The target is the nitrite reductase (NADH) small subunit from Gammaproteobacteria.

Target sequence: MRGANLAVAIEFEESTEWMDVCALDDLVPWYGGCALVQGRQVAIFYLNEDGLYAIDNYDPIGKANVLHRGIVGDINGELVVASPLYKQHFSLITGQCLEKKEAHVETYAVRVVAGRVHIGVRVPD

Starting minibinder sequence: GVNYLDPEAPEGMSPADKERWVELFHIKAESDDIDEVIAAIRQLDALLRKSGNPVFSPFDDFQ

The two are predicted to dock like this:
């Protein structure tokens, strides 16, 4: 495509801001942790070979910021977390609640750079 | 059904504390009593701190 017009416009329209939130060693595998990212509580799950995942910490069914305390599991190959309050399951991949289709949590991109965990947040204009 | 994954205790715990970790993790996962689950979570945090493992939770989740 035409690179010159893209260079002028595109970086303001759609970007991900990567926020350094913790060392990887700050996370106990499978136990979950929580960081404050731009005023939001973000639950972070380090699952060793199965990867890193981040979702909103707010359980919209239990109405509390507790999802990092949840229990990680698997349903037919899909990673889920069960809320510690009422055990509804949220996909770590899509954020969808399995028991209640209208319930959903936001998911966040996660990466490790030089031993540090970064959460990707989309920057609005 | 759901397969809950890997209750194995992190490094740095005594054998007795590892056994207690597994017990507490099972309570957290299986109990229908919210107060019992909260107590188990607090005891899991205490085991992490005792063993020099991090508790990366800067907020009081339950009060």
């Amino acid at each position: 495509m035409r690179g010159a017009n893209l260079a002028v416009a595109i970086e303001f329209e759609e970007s991900t801001e990567w926020m350094d939130v913790c060392a990887l060693d700050d996370l106990v595998p499978w136990y979950g942790g929580c960081a404050l990212v731009q005023g939001r509580q973000v639950a972070i799950f380090y699952l060793n070979e199965d990867g890193l995942y981040a979702i909103d910490n707010y359980d919209p069914i239990g109405k509390a910021n507790v999802l990092h305390r949840g229990i990680v599991g698997d349903i037919n190959g899909e990673l889920v977390v069960a809320s510690p309050l009422y055990k509804q399951h949220f996909s770590l991949i899509t954020g969808q609640c399995l028991e209640k289709k209208e319930a959903h949590v936001e998911t966040y991109a996660v990466r490790v750079v030089a031993g540090r965990v970064h959460i990707g947040v989309r920057v609005p204009d | 059904g759901v397969n809950y994954l890997d209750p194995e205790a992190p490094e740095g715990m005594s054998p007795a504390d590892k056994e207690r970790w597994v017990e507490l993790f099972h309570i957290k996962a299986e109990s229908d009593d919210i107060d019992e689950v909260i107590a188990a979570i607090r005891q899991l945090d205490a085991l992490l701190r005792k063993s020099g493992n991090p508790v990366f939770s800067p907020f009081d989740d339950f009060q």

All structures and binding effects below are model predictions, and experiments might show something different.

The first trial makes the change I34P in helix 2 of the binder. In silico, the variant's affinity is on par with that of the starting design. Isoleucine rests against target L85 and Y86, and proline does the same, which suggests that either nonpolar side chain can cover this loop. The starting design remains the incumbent.

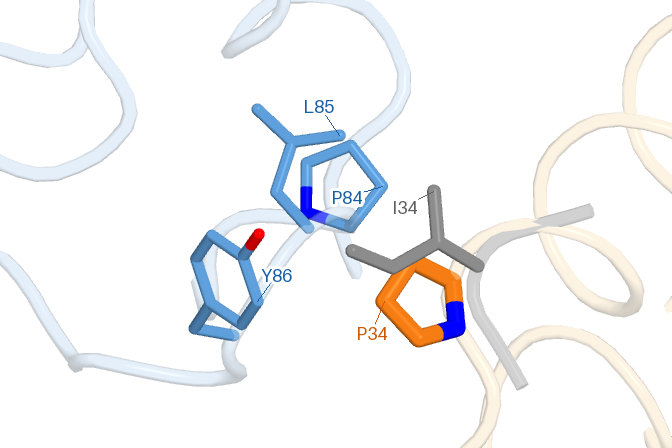
I34P beside target P84, L85 and Y86, with the old side chain in gray, the new one in orange and target residues in blue. Only one of the repeated predictions is pictured each time, with dashes for its possible hydrogen bonds; the text follows the consensus of the predictions, so the two can differ.

The second trial, F56K, appears to leave predicted affinity where it was. In the binder's C-terminal loop, F56 lies against target C22, D26, L27, G33, C34 and A35 and forms a backbone hydrogen bond with C34. Lysine keeps no lasting contact with the target. The contacts do not explain why this loss is tolerated, and the change is not kept.

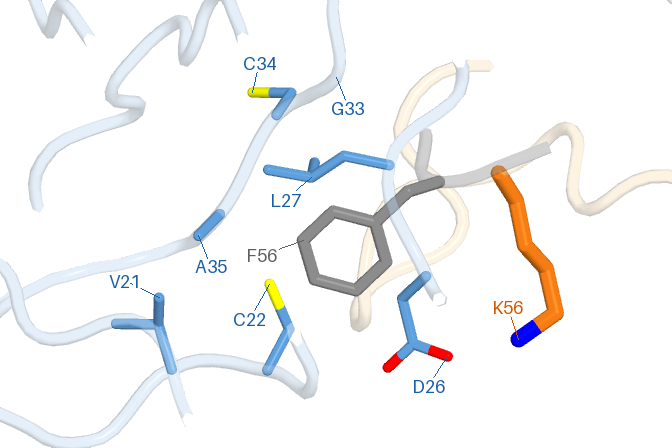
F56K with target C22, D26, L27, G33, C34 and A35.

With I41Y, in helix 2, binding is predicted to deteriorate. Isoleucine sits against target R69. Tyrosine retains that contact, reaches target P84 and hydrogen-bonds to the R69 backbone, but binder I34 loses target Y86 and binder F56 loses target G33. The larger ring may gain its local contacts at the expense of the fit elsewhere. I41 stays.

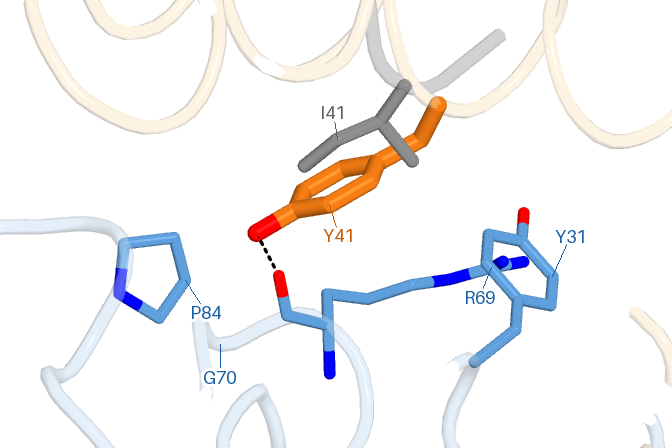
I41Y among target Y31, R69, G70 and P84.

When F56L is modeled, the complex is stabilized. Leucine preserves the backbone hydrogen bond with target C34, although its packing narrows to target C22. A smaller hydrophobic side chain may seat the loop more comfortably while holding the backbone pairing that lysine loses. The F56L variant becomes the incumbent.

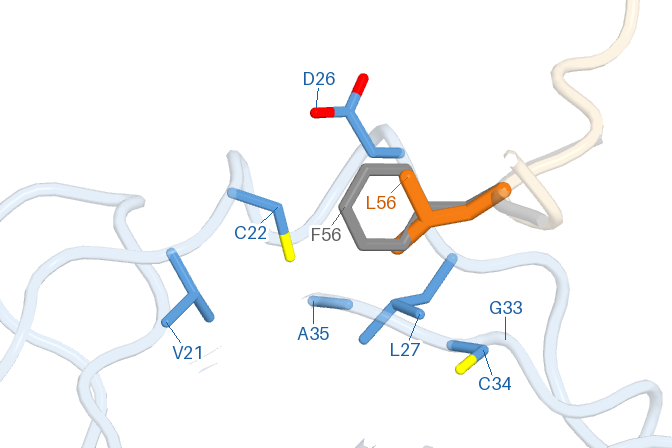
F56L with target C22, D26, L27, G33, C34 and A35.

The next change, I41E, amounts to a large downgrade in predicted binding. In the incumbent, I41 touches both R69 and P84 of the target. Glutamate forms a salt bridge with R69 but gives up P84. Binder K28 also loses its hydrogen bond to the target G70 backbone, and binder A29 and L56's loop neighbor F62 part from target I71 and V66, respectively. Together with I41Y, this suggests that compact nonpolar packing matters more here than an added polar bond. The incumbent stands.

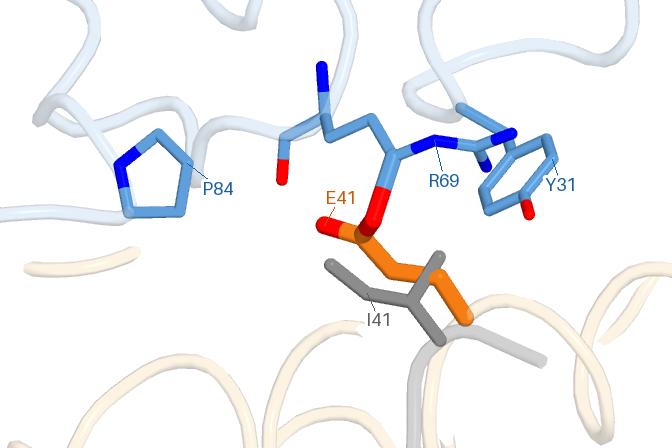
I41E near target Y31, R69 and P84.

Computed binding improves after A29R, in helix 1. Both alanine and arginine contact target I71. Elsewhere, binder P7 gains target Y31, while binder Y4 and P10 lose target A82 and V28, and the bond from binder K28 to target G70 disappears. Arginine may lay its aliphatic stem on I71 with its charge toward solvent, though these mixed shifts give no clear cause. The incumbent is now F56L+A29R.

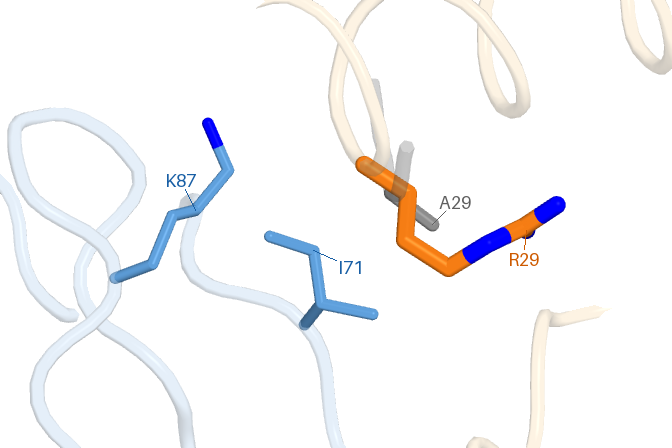
A29R beside target I71 and K87.

In silico, the affinity of the F59D variant matches that of the incumbent. F59, in the C-terminal loop, leans on target Q41, whereas aspartate finds no stable partner. Binder Y4, P10 and L56 pick up target A82, V28 and D26, respectively, while helix 2 gives up contacts with target P84 and Y31. These shifts may offset each other. F59 is retained.

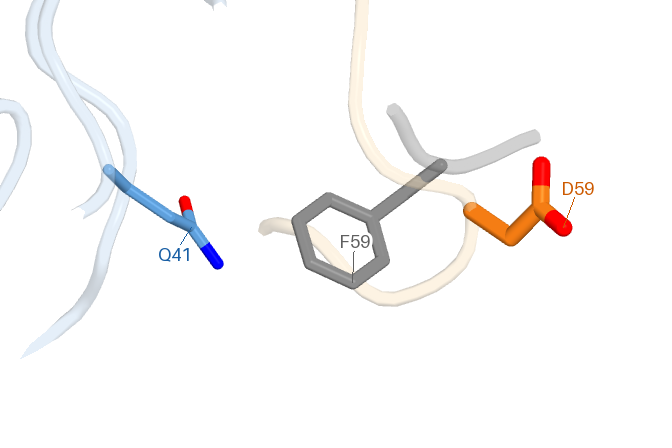
F59D beside target Q41.

R29M appears to leave predicted affinity lower. Methionine still meets target I71, and binder Y4 and P10 regain target A82 and V28, but binder L5, P7 and L56 lose target G73, Y31 and L27, respectively. A long side chain against I71 is apparently not enough, so arginine's charged end may contribute. R29 is kept.

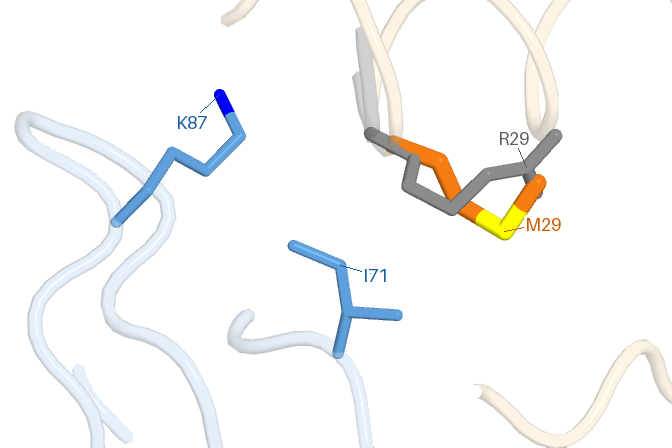
R29M beside target I71 and K87.

With F62L, near the binder's C-terminus, binding is expected to improve. Phenylalanine spreads over target V66, R69, P84 and L85, while leucine touches only V66. Binder Y4 gains target A82, and binder L56 gains packing against target C34. As at position 56, trading a ring for leucine may let other parts of the binder settle. The incumbent becomes F56L+A29R+F62L.

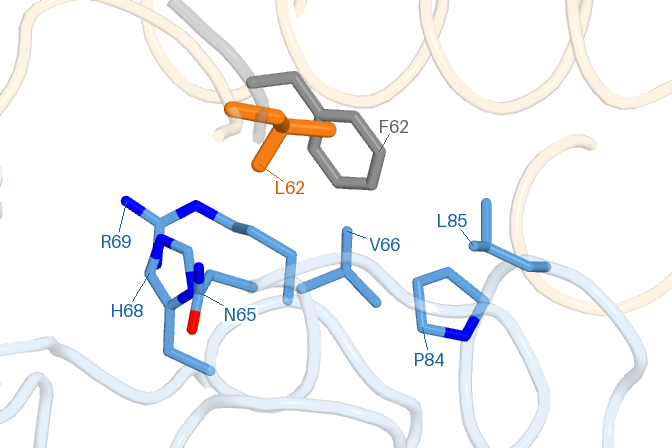
F62L among target V66, R69, P84 and L85.

When P7M is modeled, the complex is strongly destabilized. P7, in the binder's N-terminal loop, lies against the aromatic target residues W30 and Y31, and methionine holds on to neither. Binder L48 also loses target V28. New contacts with target R69, a salt bridge from binder D61 and packing from binder L62, evidently do not compensate. The change is discarded.

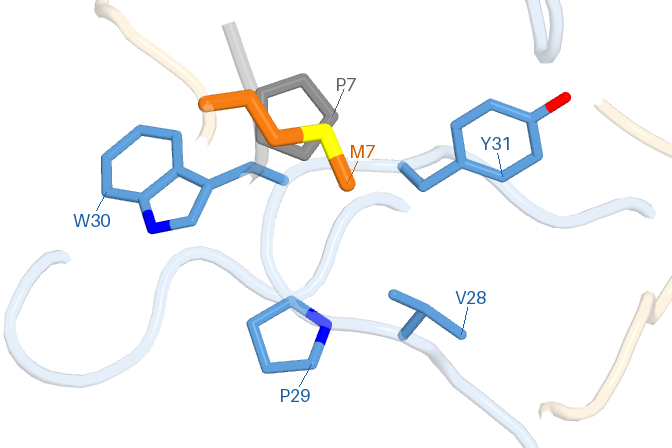
P7M along target V28, P29, W30 and Y31.

L44P, in helix 2, represents a severe downgrade in predicted binding. Proline contacts target Y31 just as leucine does, but binder S31 loses its backbone hydrogen bond to target K87, and binder P54 and L62 lose target V28 and V66. Proline lacks the amide hydrogen needed within a helix and probably distorts this one. Position 34, where it is tolerated, lies near the start of the helix, where that hydrogen matters less. L44 stays.

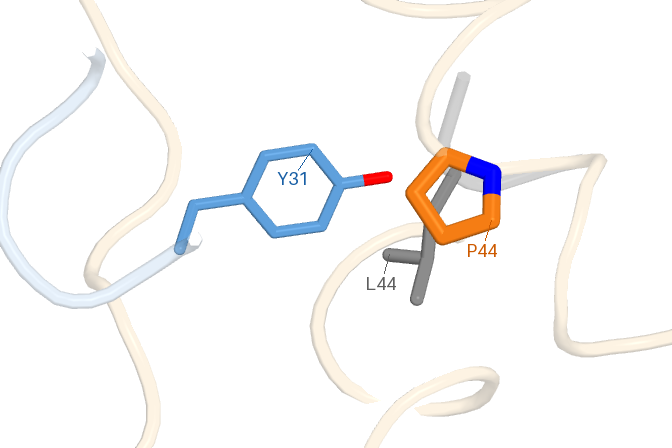
L44P beside target Y31.

Modeled binding deteriorates sharply after D45M, also in helix 2. Aspartate hydrogen-bonds to target Y31 and forms a salt bridge with target R69. Methionine can only rest against R69, and binder L44 and L48 lose target Y31 and V28, respectively. The carboxylate seems to anchor this part of the helix, and the incumbent keeps it.

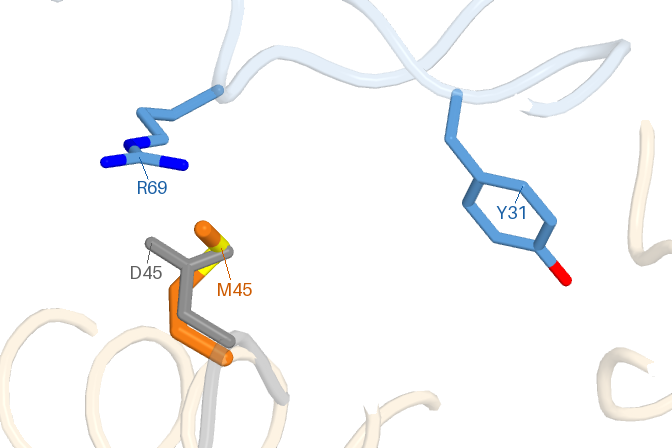
D45M with target Y31 and R69.

In silico, the affinity of the L48I variant falls far below that of the incumbent. From helix 2, leucine spans target V28 and Y31, whereas isoleucine reaches only Y31. Binder P54, L56 and P58 lose packing against target V28, C34 and L36, respectively, despite gains elsewhere that include a hydrogen bond from binder N3 to target D74. Since the side chains are the same size, the position of the branch is the likely cause. L48 is retained.

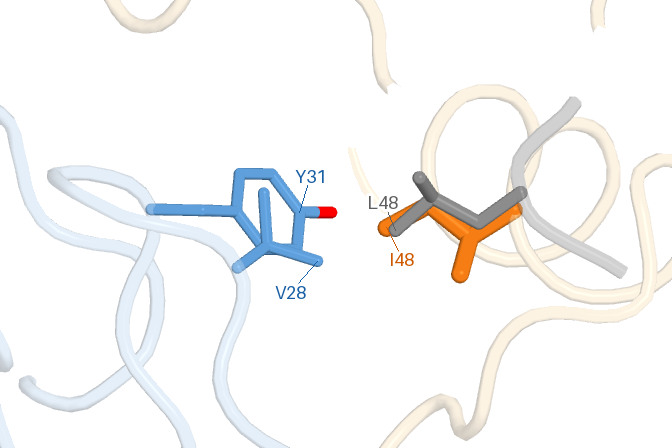
L48I with target V28 and Y31.

P7S appears to leave predicted affinity much lower. Serine maintains the contacts with target W30 and Y31 and adds a hydrogen bond to the target P29 backbone. Binder D61 gains a salt bridge with target R69, and binder I41 loses target P84. These contacts alone do not explain the drop. Because methionine also fares badly here, proline's rigidity may be what holds the loop in shape. P7 stays.

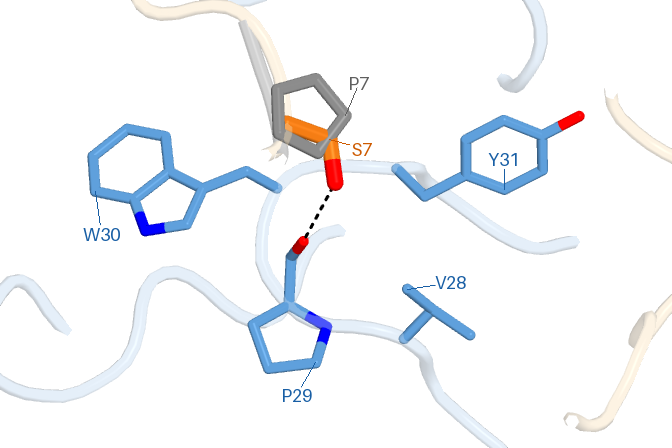
P7S along target V28, P29, W30 and Y31.

With K28Y, in helix 1, binding is predicted to weaken greatly. Like lysine, tyrosine hydrogen-bonds to the target R69 backbone, touches target I71 and bonds through its own backbone to target K87. It adds packing against P84 and K87. Among other shifts, however, binder L48 and P54 both leave target V28, and binder L5 leaves target G73. The ring may displace the binder, or the lost charge may matter. The incumbent is unchanged.

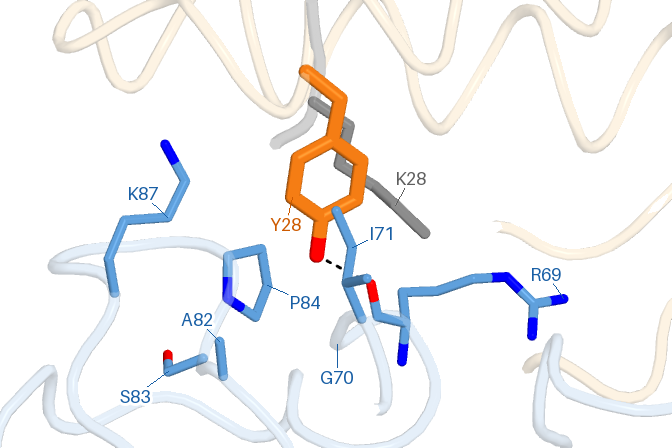
K28Y among target R69, G70, I71, P84 and K87.

When P54N is modeled, the complex is markedly destabilized. P54, in the C-terminal loop, sits against target D26 and V28. Asparagine stays on D26 and hydrogen-bonds to it but loses V28, and binder L56 no longer packs against target C34. The polar bond seems a poor substitute for proline's nonpolar surface and constrained backbone. The change is not kept.

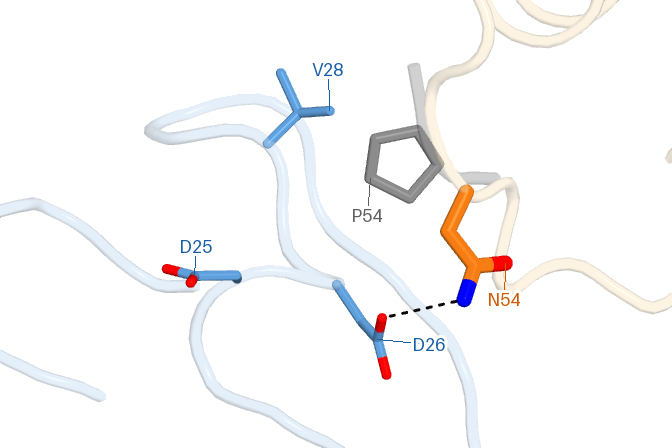
P54N near target D25, D26 and V28.

R29Y amounts to a major downgrade in computed binding. Tyrosine contacts target I71, as every residue tried at this position does. Binder Y4 gains packing against target H89 and binder S57 bonds to target H68, while binder P7 and P58 lose target Y31 and L36. Among the variants at position 29, the contact between P7 and Y31 comes and goes with arginine, which hints at an indirect effect on how the binder sits. R29 remains.

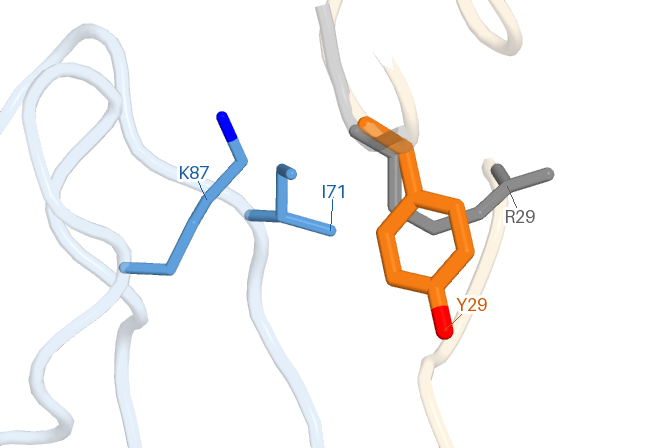
R29Y beside target I71 and K87.

Predicted binding deteriorates after Q63R, at the binder's C-terminus. Glutamine touches target N65, whereas arginine has no persistent partner. Binder S57 gains hydrogen bonds to target H68 and R69, and binder D61 reaches N65, but binder I41 loses target P84 and binder L56 loses target L27 and G33. The tail appears to rearrange at the cost of nonpolar packing. Q63 is retained.

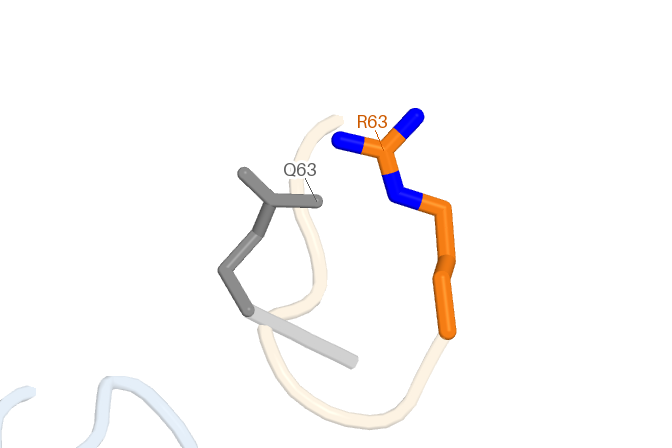
Q63R, with the old binder laid onto the new pose and no target residue close enough to be drawn.

The best design overall is A29R+F56L+F62L. It is predicted to bind far better than the starting design, and its interface is modeled with confidence.

Final sequence: GVNYLDPEAPEGMSPADKERWVELFHIKRESDDIDEVIAAIRQLDALLRKSGNPVLSPFDDLQ

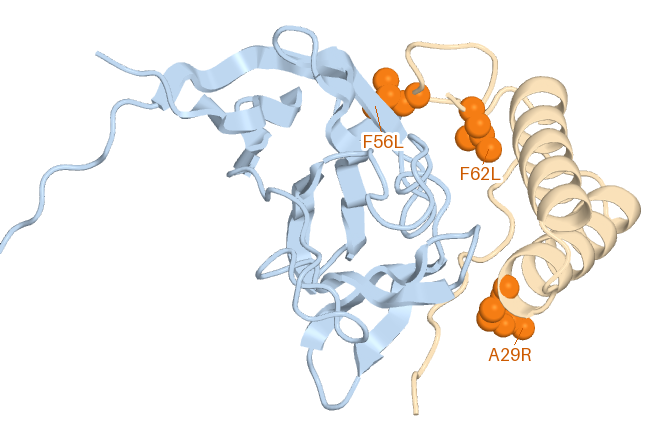
The final complex, with the target in pale blue, the binder in pale orange and the side chains changed by A29R+F56L+F62L as orange spheres.

The predictions favor a binder that pairs its backbone with the target's strands, through N3 with target D74, L5 with target V72 and L56 with target C34, and that covers the target's loops with closely fitted side chains. The target patch of V28, W30 and Y31 is best served by proline at binder positions 7 and 54 and leucine at 44 and 48. Around target R69, the models prefer a compact hydrophobe at 41, an aspartate at 45 that also bonds to target Y31, and a lysine at 28 that reaches the target backbone. They favor arginine at 29 against target I71, leucine over phenylalanine at 56 and 62, and glutamine over arginine at 63. Positions 34 and 59 each tolerate the one change tried.

The predictions disfavor tyrosine at binder positions 28, 29 and 41, proline within helix 2 at 44, beta branching at 48, removal of the carboxylate at 45 and replacement of the prolines at 7 and 54. An extra hydrogen bond or salt bridge is not expected to help when it costs nonpolar fit or loop rigidity.